Side-chain swaps in a minibinder for a clostridial nucleotidyltransferase domain protein

The target is a nucleotidyltransferase domain protein from Clostridia.

Target sequence: MERINRVKGWLDFANKDISCAKHLLGMRPVPLEIVCYHSEQAAEEALKGYLLYQNVEPSQTQDLERLCSMCLKFDKAFEGLMGPWERLARYGEPIYPFEMQISNNDMKTAIADADRVMAFVLQRLQLAEEITHKDDEQKEQQENAAGQQLT

Starting binder: NDKEELIAFAKYSAQFVRKLLNKAKNGPKEYFDKILEYAKQFKDYAKEQLGEEDFEEVKKEYDEVIEAIQN

Folding the sequences together gives this model.
Amino acid sequence: MERINRVKGWLDFANKDISCAKHLLGMRPVPLEIVCYHSEQAAEEALKGYLLYQNVEPSQTQDLERLCSMCLKFDKAFEGLMGPWERLARYGEPIYPFEMQISNNDMKTAIADADRVMAFVLQRLQLAEEITHKDDEQKEQQENAAGQQLT
Amino acid sequence: NDKEELIAFAKYSAQFVRKLLNKAKNGPKEYFDKILEYAKQFKDYAKEQLGEEDFEEVKKEYDEVIEAIQN
């Protein structure tokens, strides 16, 4: 229960980071570097949520490459995210954004890559959430039956 | 919820500037002017998106970062 709430917390952070990246598209000039940074952060946070669900405590020092490596040990299907991971990885350090040369296409790709990572993580977590939900329903039914017997 | 998303955007943008400031403490001092420029641009944009009333909820976060950069 507490671990699942923490997993949802990481996914909430990821959703807020990608939402921030998308809102920044309205700025003039568009801060391309910052959009890419938040896209990469969203991918990291989604993967941290996945690892925590697998009972692996994420670390503040883990970069995107290490997080991806760890996810692959649990599920080989994460190989499908290698393209997105490789492209996003350069945005992961808090580098001064004005030191990077980033095109509009790079930025659009970063957003798409982050959305793909987020969608994949949510898909893999959905099955495990269904199992937990079934367990909670069975426990609730047993508690209700026990309560009726006492009256 | 557009309001909740906009407030989160404003807080995340302010947090990004805080991370740049923390890095700049050990980096080139001339970068502070560029970081200050970003902080002001993010503040103005957040105010435009939220409006004055909702922006008051996050205004302190930007003002604290801008003040820290200037000192």

All structures and binding effects here are computed, not measured.

What does Y12M do in the binder's first helix? It is predicted to strengthen binding, and becomes the running best. Tyrosine lies against the target's K16, D17 and C20; methionine keeps those contacts and also reaches target H38. A flexible chain may follow this surface better than a rigid ring.

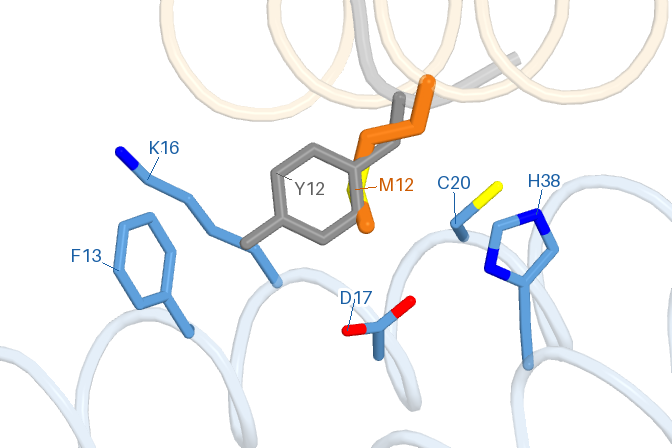
Y12M beside target K16, D17, C20 and H38, with the old side chain gray, the new one orange and target residues blue. These views use one predicted model apiece and draw its polar contacts as dashes; a bond that most other predictions lack is treated as absent in the text.

How do Y38W and F42M fare together in the second helix? The pair is predicted to be tolerated, with no real gain, so the running best stands. Tryptophan stays against target E33 and P97 and trades P31 for I34, but loses tyrosine's hydrogen bond to E33. Methionine keeps only M27 and I34 of phenylalanine's target partners. A new salt bridge from binder K23 to target E93 may offset the losses.

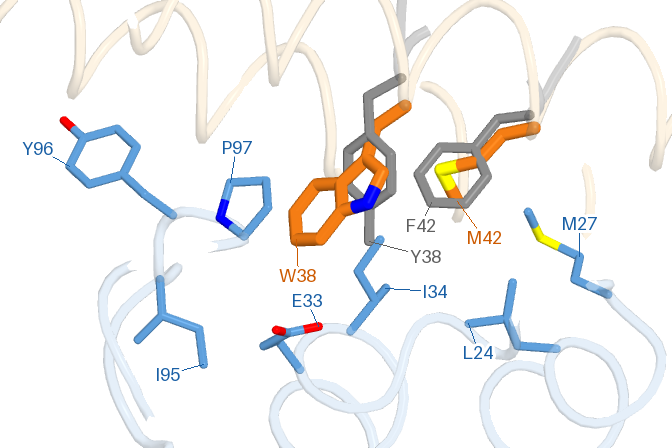
Y38W and F42M near target L24, M27, E33, I34 and P97.

What about Q41L? The design comes out level in the prediction and is not kept. Glutamine and leucine both only graze the target's M27, so the extra hydrophobicity probably has little to work with.

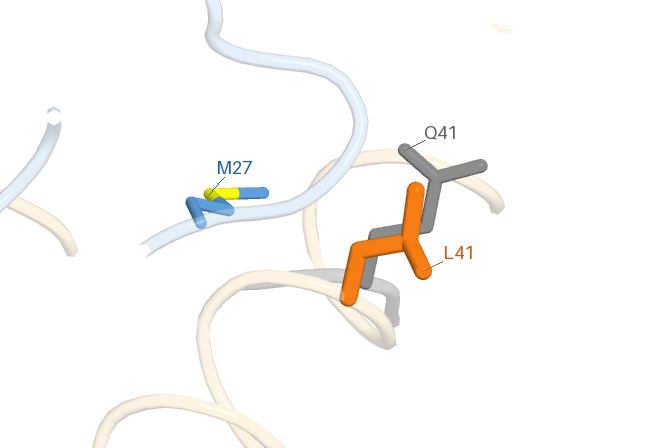
Q41L beside target M27.

What happens with Y45M? The calculation strongly disfavors it. Methionine still rests on target G26 and M27, but cannot make tyrosine's hydrogen bond to the backbone of target H23. Binder L20 and A24 also lose touch with target Y96. Both the ring and its hydroxyl may help seat the binder.

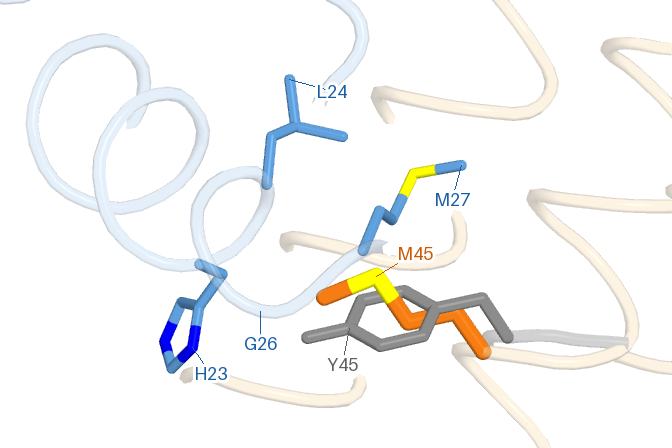
Y45M near target H23, L24, G26 and M27.

How does a design with F9L, K23R and Q49K do? It comes out ahead in the prediction, and all three swaps enter the running best. Leucine keeps phenylalanine's contacts with target C20 and H23, exchanging L24 for S19. Arginine retains the backbone hydrogen bond to target Y96, but rests against P94 where lysine hydrogen-bonded to it. The new K49 reaches target H23, whereas glutamine had no lasting partner. The credit cannot be divided among them.

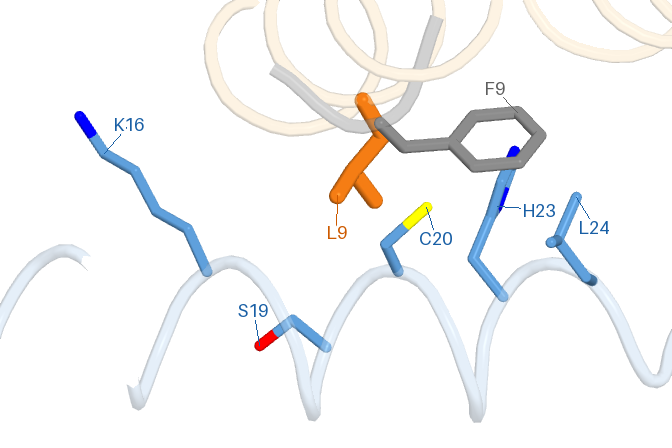
F9L near target S19, C20, H23 and L24.

Where does K19I lead? It is predicted to weaken binding. Lysine only brushes the target's Y37, and isoleucine makes no consistent contact. So small a change in contacts hardly explains the result, though an exposed position may suit a charged side chain better.

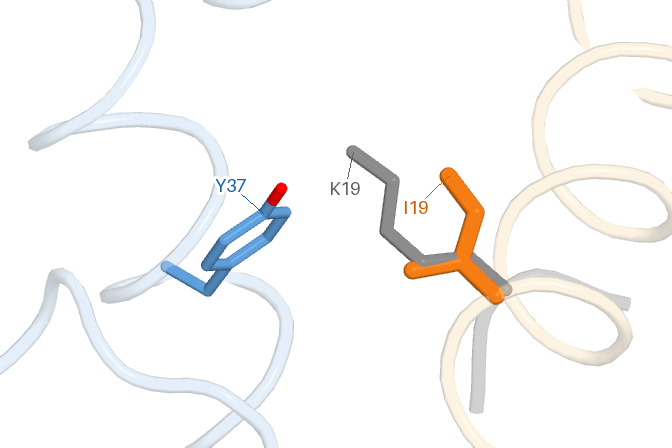
K19I beside target Y37.

And S13V, in the same helix? This design falls behind in the prediction. Serine lightly touches target C20 and L24, while valine grazes only C20, and binder Y45 no longer packs against target H23. Valine's branch adds bulk near the backbone, apparently without useful reach.

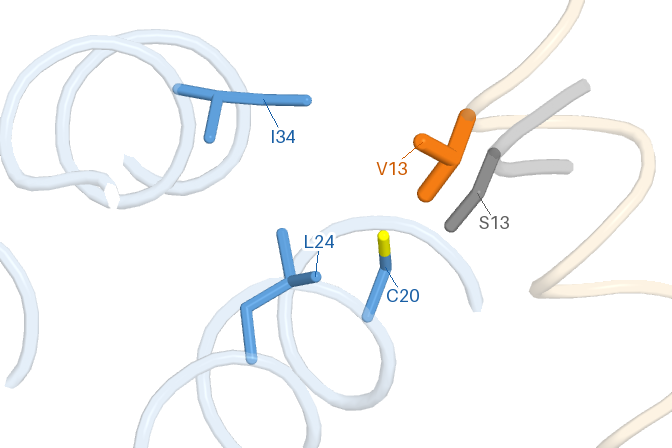
S13V near target C20, L24 and I34.

What is the effect of R23F? The swap is predicted to be severely damaging. Arginine's contact with target P94 and its backbone hydrogen bond to Y96 give way to a ring against I95. Binder M12, Y38 and Y45 each lose a contact too, suggesting that a rigid ring at this target loop disturbs the wider fit.

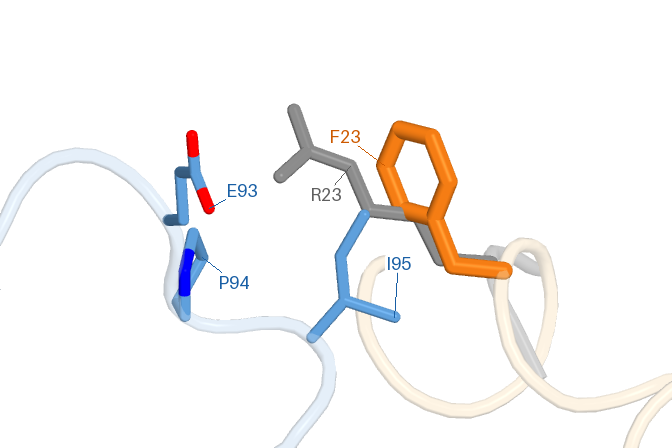
R23F beside target E93, P94 and I95.

How does K34F fare in the second helix? The calculation disfavors it. Lysine lies along target F98, whereas phenylalanine settles on Y96 and P97. Contacts around that loop reshuffle: binder R23 trades its backbone bond to target Y96 for a salt bridge with E99, and binder Y38 leaves target F98. The new packing seemingly fails to repay what it displaces.

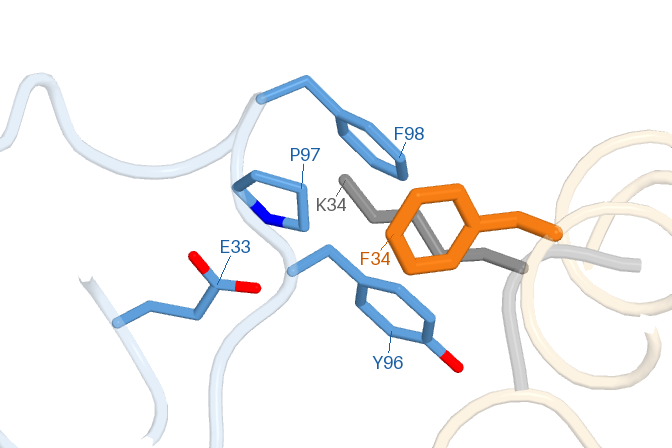
K34F near target E33, Y96, P97 and F98.

What does F16W bring? Weaker binding is predicted. Tryptophan keeps phenylalanine's contacts with target I34 and Y37 and adds H38 and P97. More contact need not mean a better fit, and the larger ring may crowd this part of the interface.

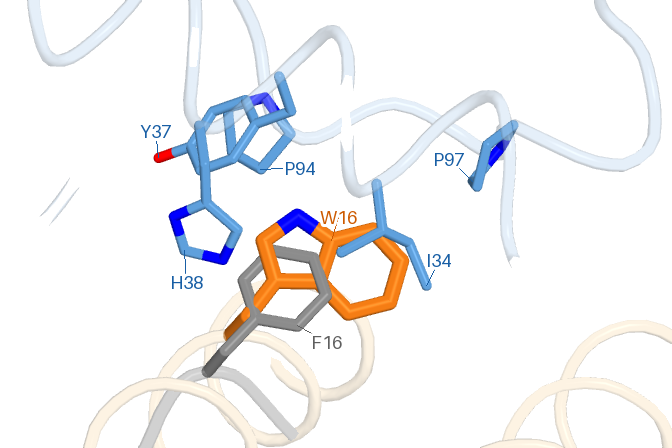
F16W among target I34, Y37, H38 and P97.

How do L20M and Y38K work together? They come out behind in the prediction. Methionine packs against target F98, which leucine only skims. Lysine keeps target I34 but gives up tyrosine's contact with F98 and its hydrogen bond to E33. That loss is a plausible cause, though the swaps are not separated.

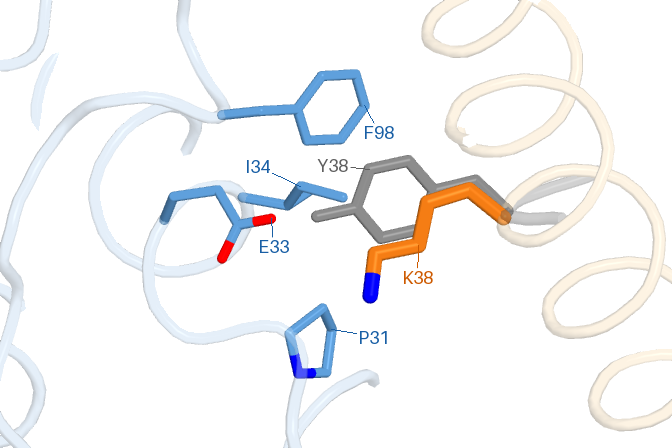
Y38K near target P31, E33, I34 and F98.

What follows from M12D, L20Y and K34V? The calculation heavily disfavors the design and finds no reliable way to seat it, so the new contacts are unknown. Aspartate puts a negative charge where methionine lay against target D17, which could be repulsive. But the bulkier tyrosine, or the shorter valine where lysine touched target F98, could also be responsible.

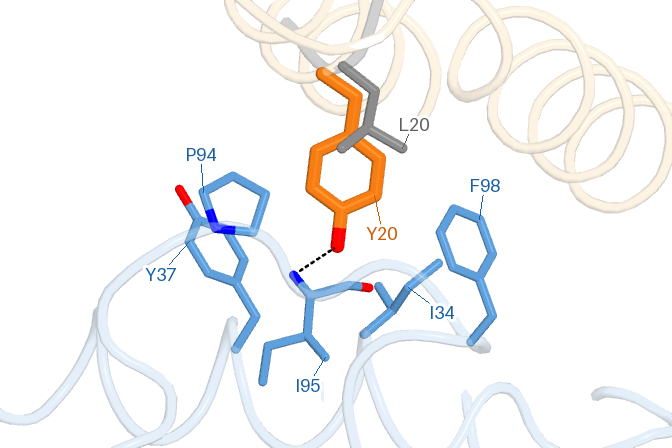
L20Y near target I34, Y37, I95 and F98.

What about L9Y, Y38K and K49R? The trio is predicted to weaken binding, and the binder shifts on the target. Tyrosine at position 9 meets target M27, P31 and I34, far from leucine's S19, C20 and H23. Binder K38 forms a salt bridge with target E33, but R49 leaves target H23 and M12 leaves target K16 and D17. The salt bridge apparently cannot make up for the displaced first helix.

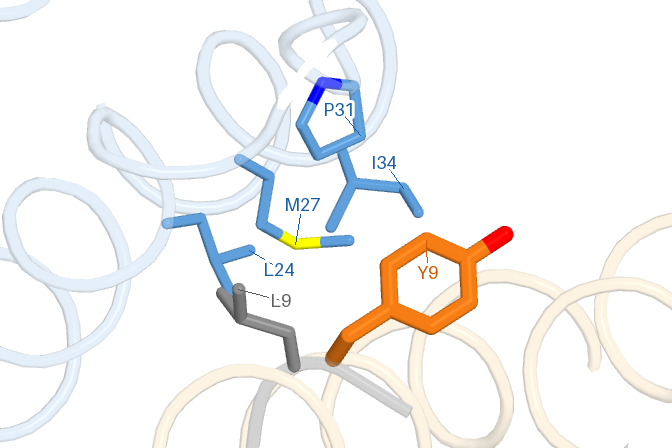
L9Y near target L24, M27, P31 and I34, with the old binder laid onto the new pose.

How does the pairing of Y38N and Y45F turn out? It trails the running best in the prediction. The short asparagine keeps no regular hold on the target, losing E33, I34 and F98. Phenylalanine preserves the packing on target H23, G26 and M27 and adds L24, but has no hydroxyl for the H23 backbone. Either loss could matter.

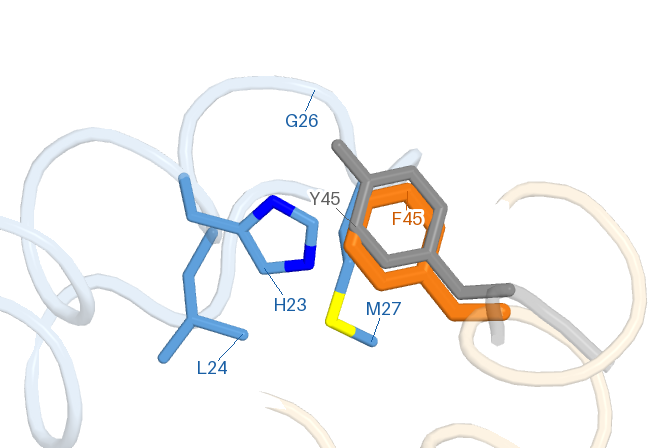
Y45F beside target H23, L24, G26 and M27.

What do F16M and Y45Q do? They are predicted to weaken binding sharply. Methionine leaves target I34 and lies against target Y37, H38 and Q41. Glutamine keeps only target M27, losing tyrosine's other packing and its hydrogen bond. This echoes Y45M, although F16M may contribute.

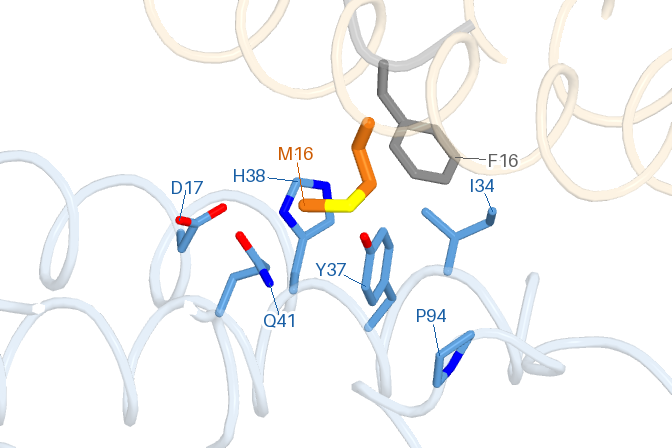
F16M near target I34, Y37, H38 and Q41.

What happens with Y38F alone? The design comes out far behind in the prediction. The ring still contacts target I34 and F98, but the hydrogen bond to E33 disappears with the hydroxyl. That suggests the bond is valuable, yet it cannot be the whole story: the earlier designs with tryptophan or asparagine here, each carrying a second swap, also lack it and suffer less.

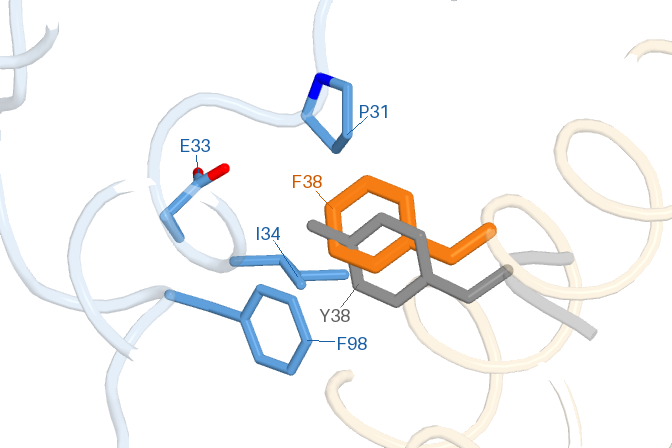
Y38F near target P31, E33, I34 and F98.

How about F16A with F42I? The pair is predicted to be advantageous and joins the running best. Alanine gives up target I34 but touches Y37 and H38. Isoleucine keeps phenylalanine's contacts with target L24, M27 and I34 and adds P31. Binder K19 and L20 gain packing, while R23 and Y31 lose contacts with the target loop around Y96. Removing bulky rings may let the helices settle closer, though neither swap is tested alone.

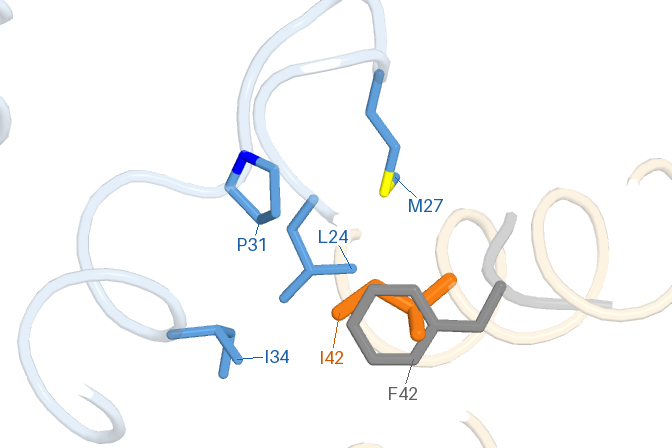
F42I among target L24, M27, P31 and I34.

What does S13H do? It is favored by the calculation and carried forward. Serine only skims target C20, L24 and H38; histidine packs against all three plus H23, and hydrogen-bonds to the backbone of C20. It offers reach and a polar group that valine lacked, and may also use room freed by F16A, a turn away on the helix.

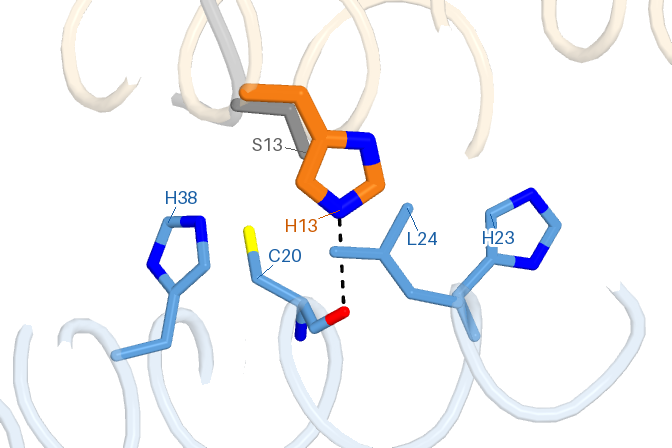
S13H among target C20, H23, L24 and H38.

That design is the overall best, carrying Y12M, F9L, K23R, Q49K, F16A, F42I and S13H. It comes out far ahead of the start in the prediction, with a confidently modelled interface.

Final binder: NDKEELIALAKMHAQAVRKLLNRAKNGPKEYFDKILEYAKQIKDYAKEKLGEEDFEEVKKEYDEVIEAIQN

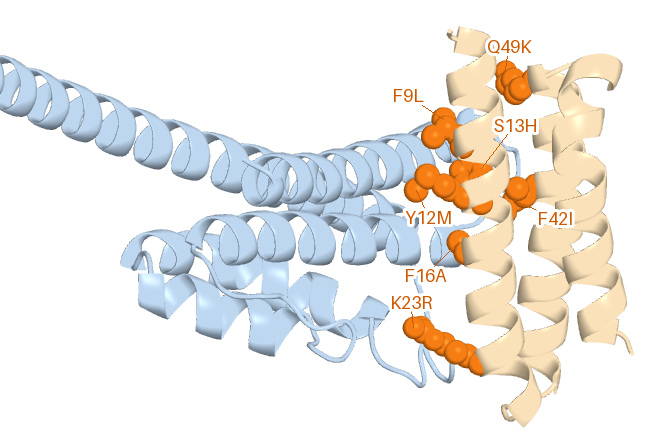
The final complex, with the target pale blue, the binder pale orange and side chains that differ from the start as orange spheres.

So what does this target want? Along the target helix from K16 to L24, the predictions favor a flexible methionine at binder position 12 and a histidine at 13 that both packs and hydrogen-bonds, with leucine fitting at 9. Alanine at binder 16, facing target Y37 and H38, is favored in combination with isoleucine at 42, which covers the hydrophobic patch of target L24, M27, P31 and I34.

The calculation also favors keeping two binder tyrosines whose rings pack while their hydroxyls find partners: Y38 with target E33, and Y45 with the backbone of target H23. Long, positively charged side chains suit binder positions 19, 23 and 34, which end up at target Y37, the E93 backbone and E33, respectively. Binder position 41 accepts glutamine or leucine.

The predictions argue against phenylalanine at binder 23, 34 or 38, tryptophan at 16, valine at 13, isoleucine at 19, and giving up the tyrosine at 45. They favor side chains that fit closely and meet the target's polar groups over those that simply add hydrophobic bulk.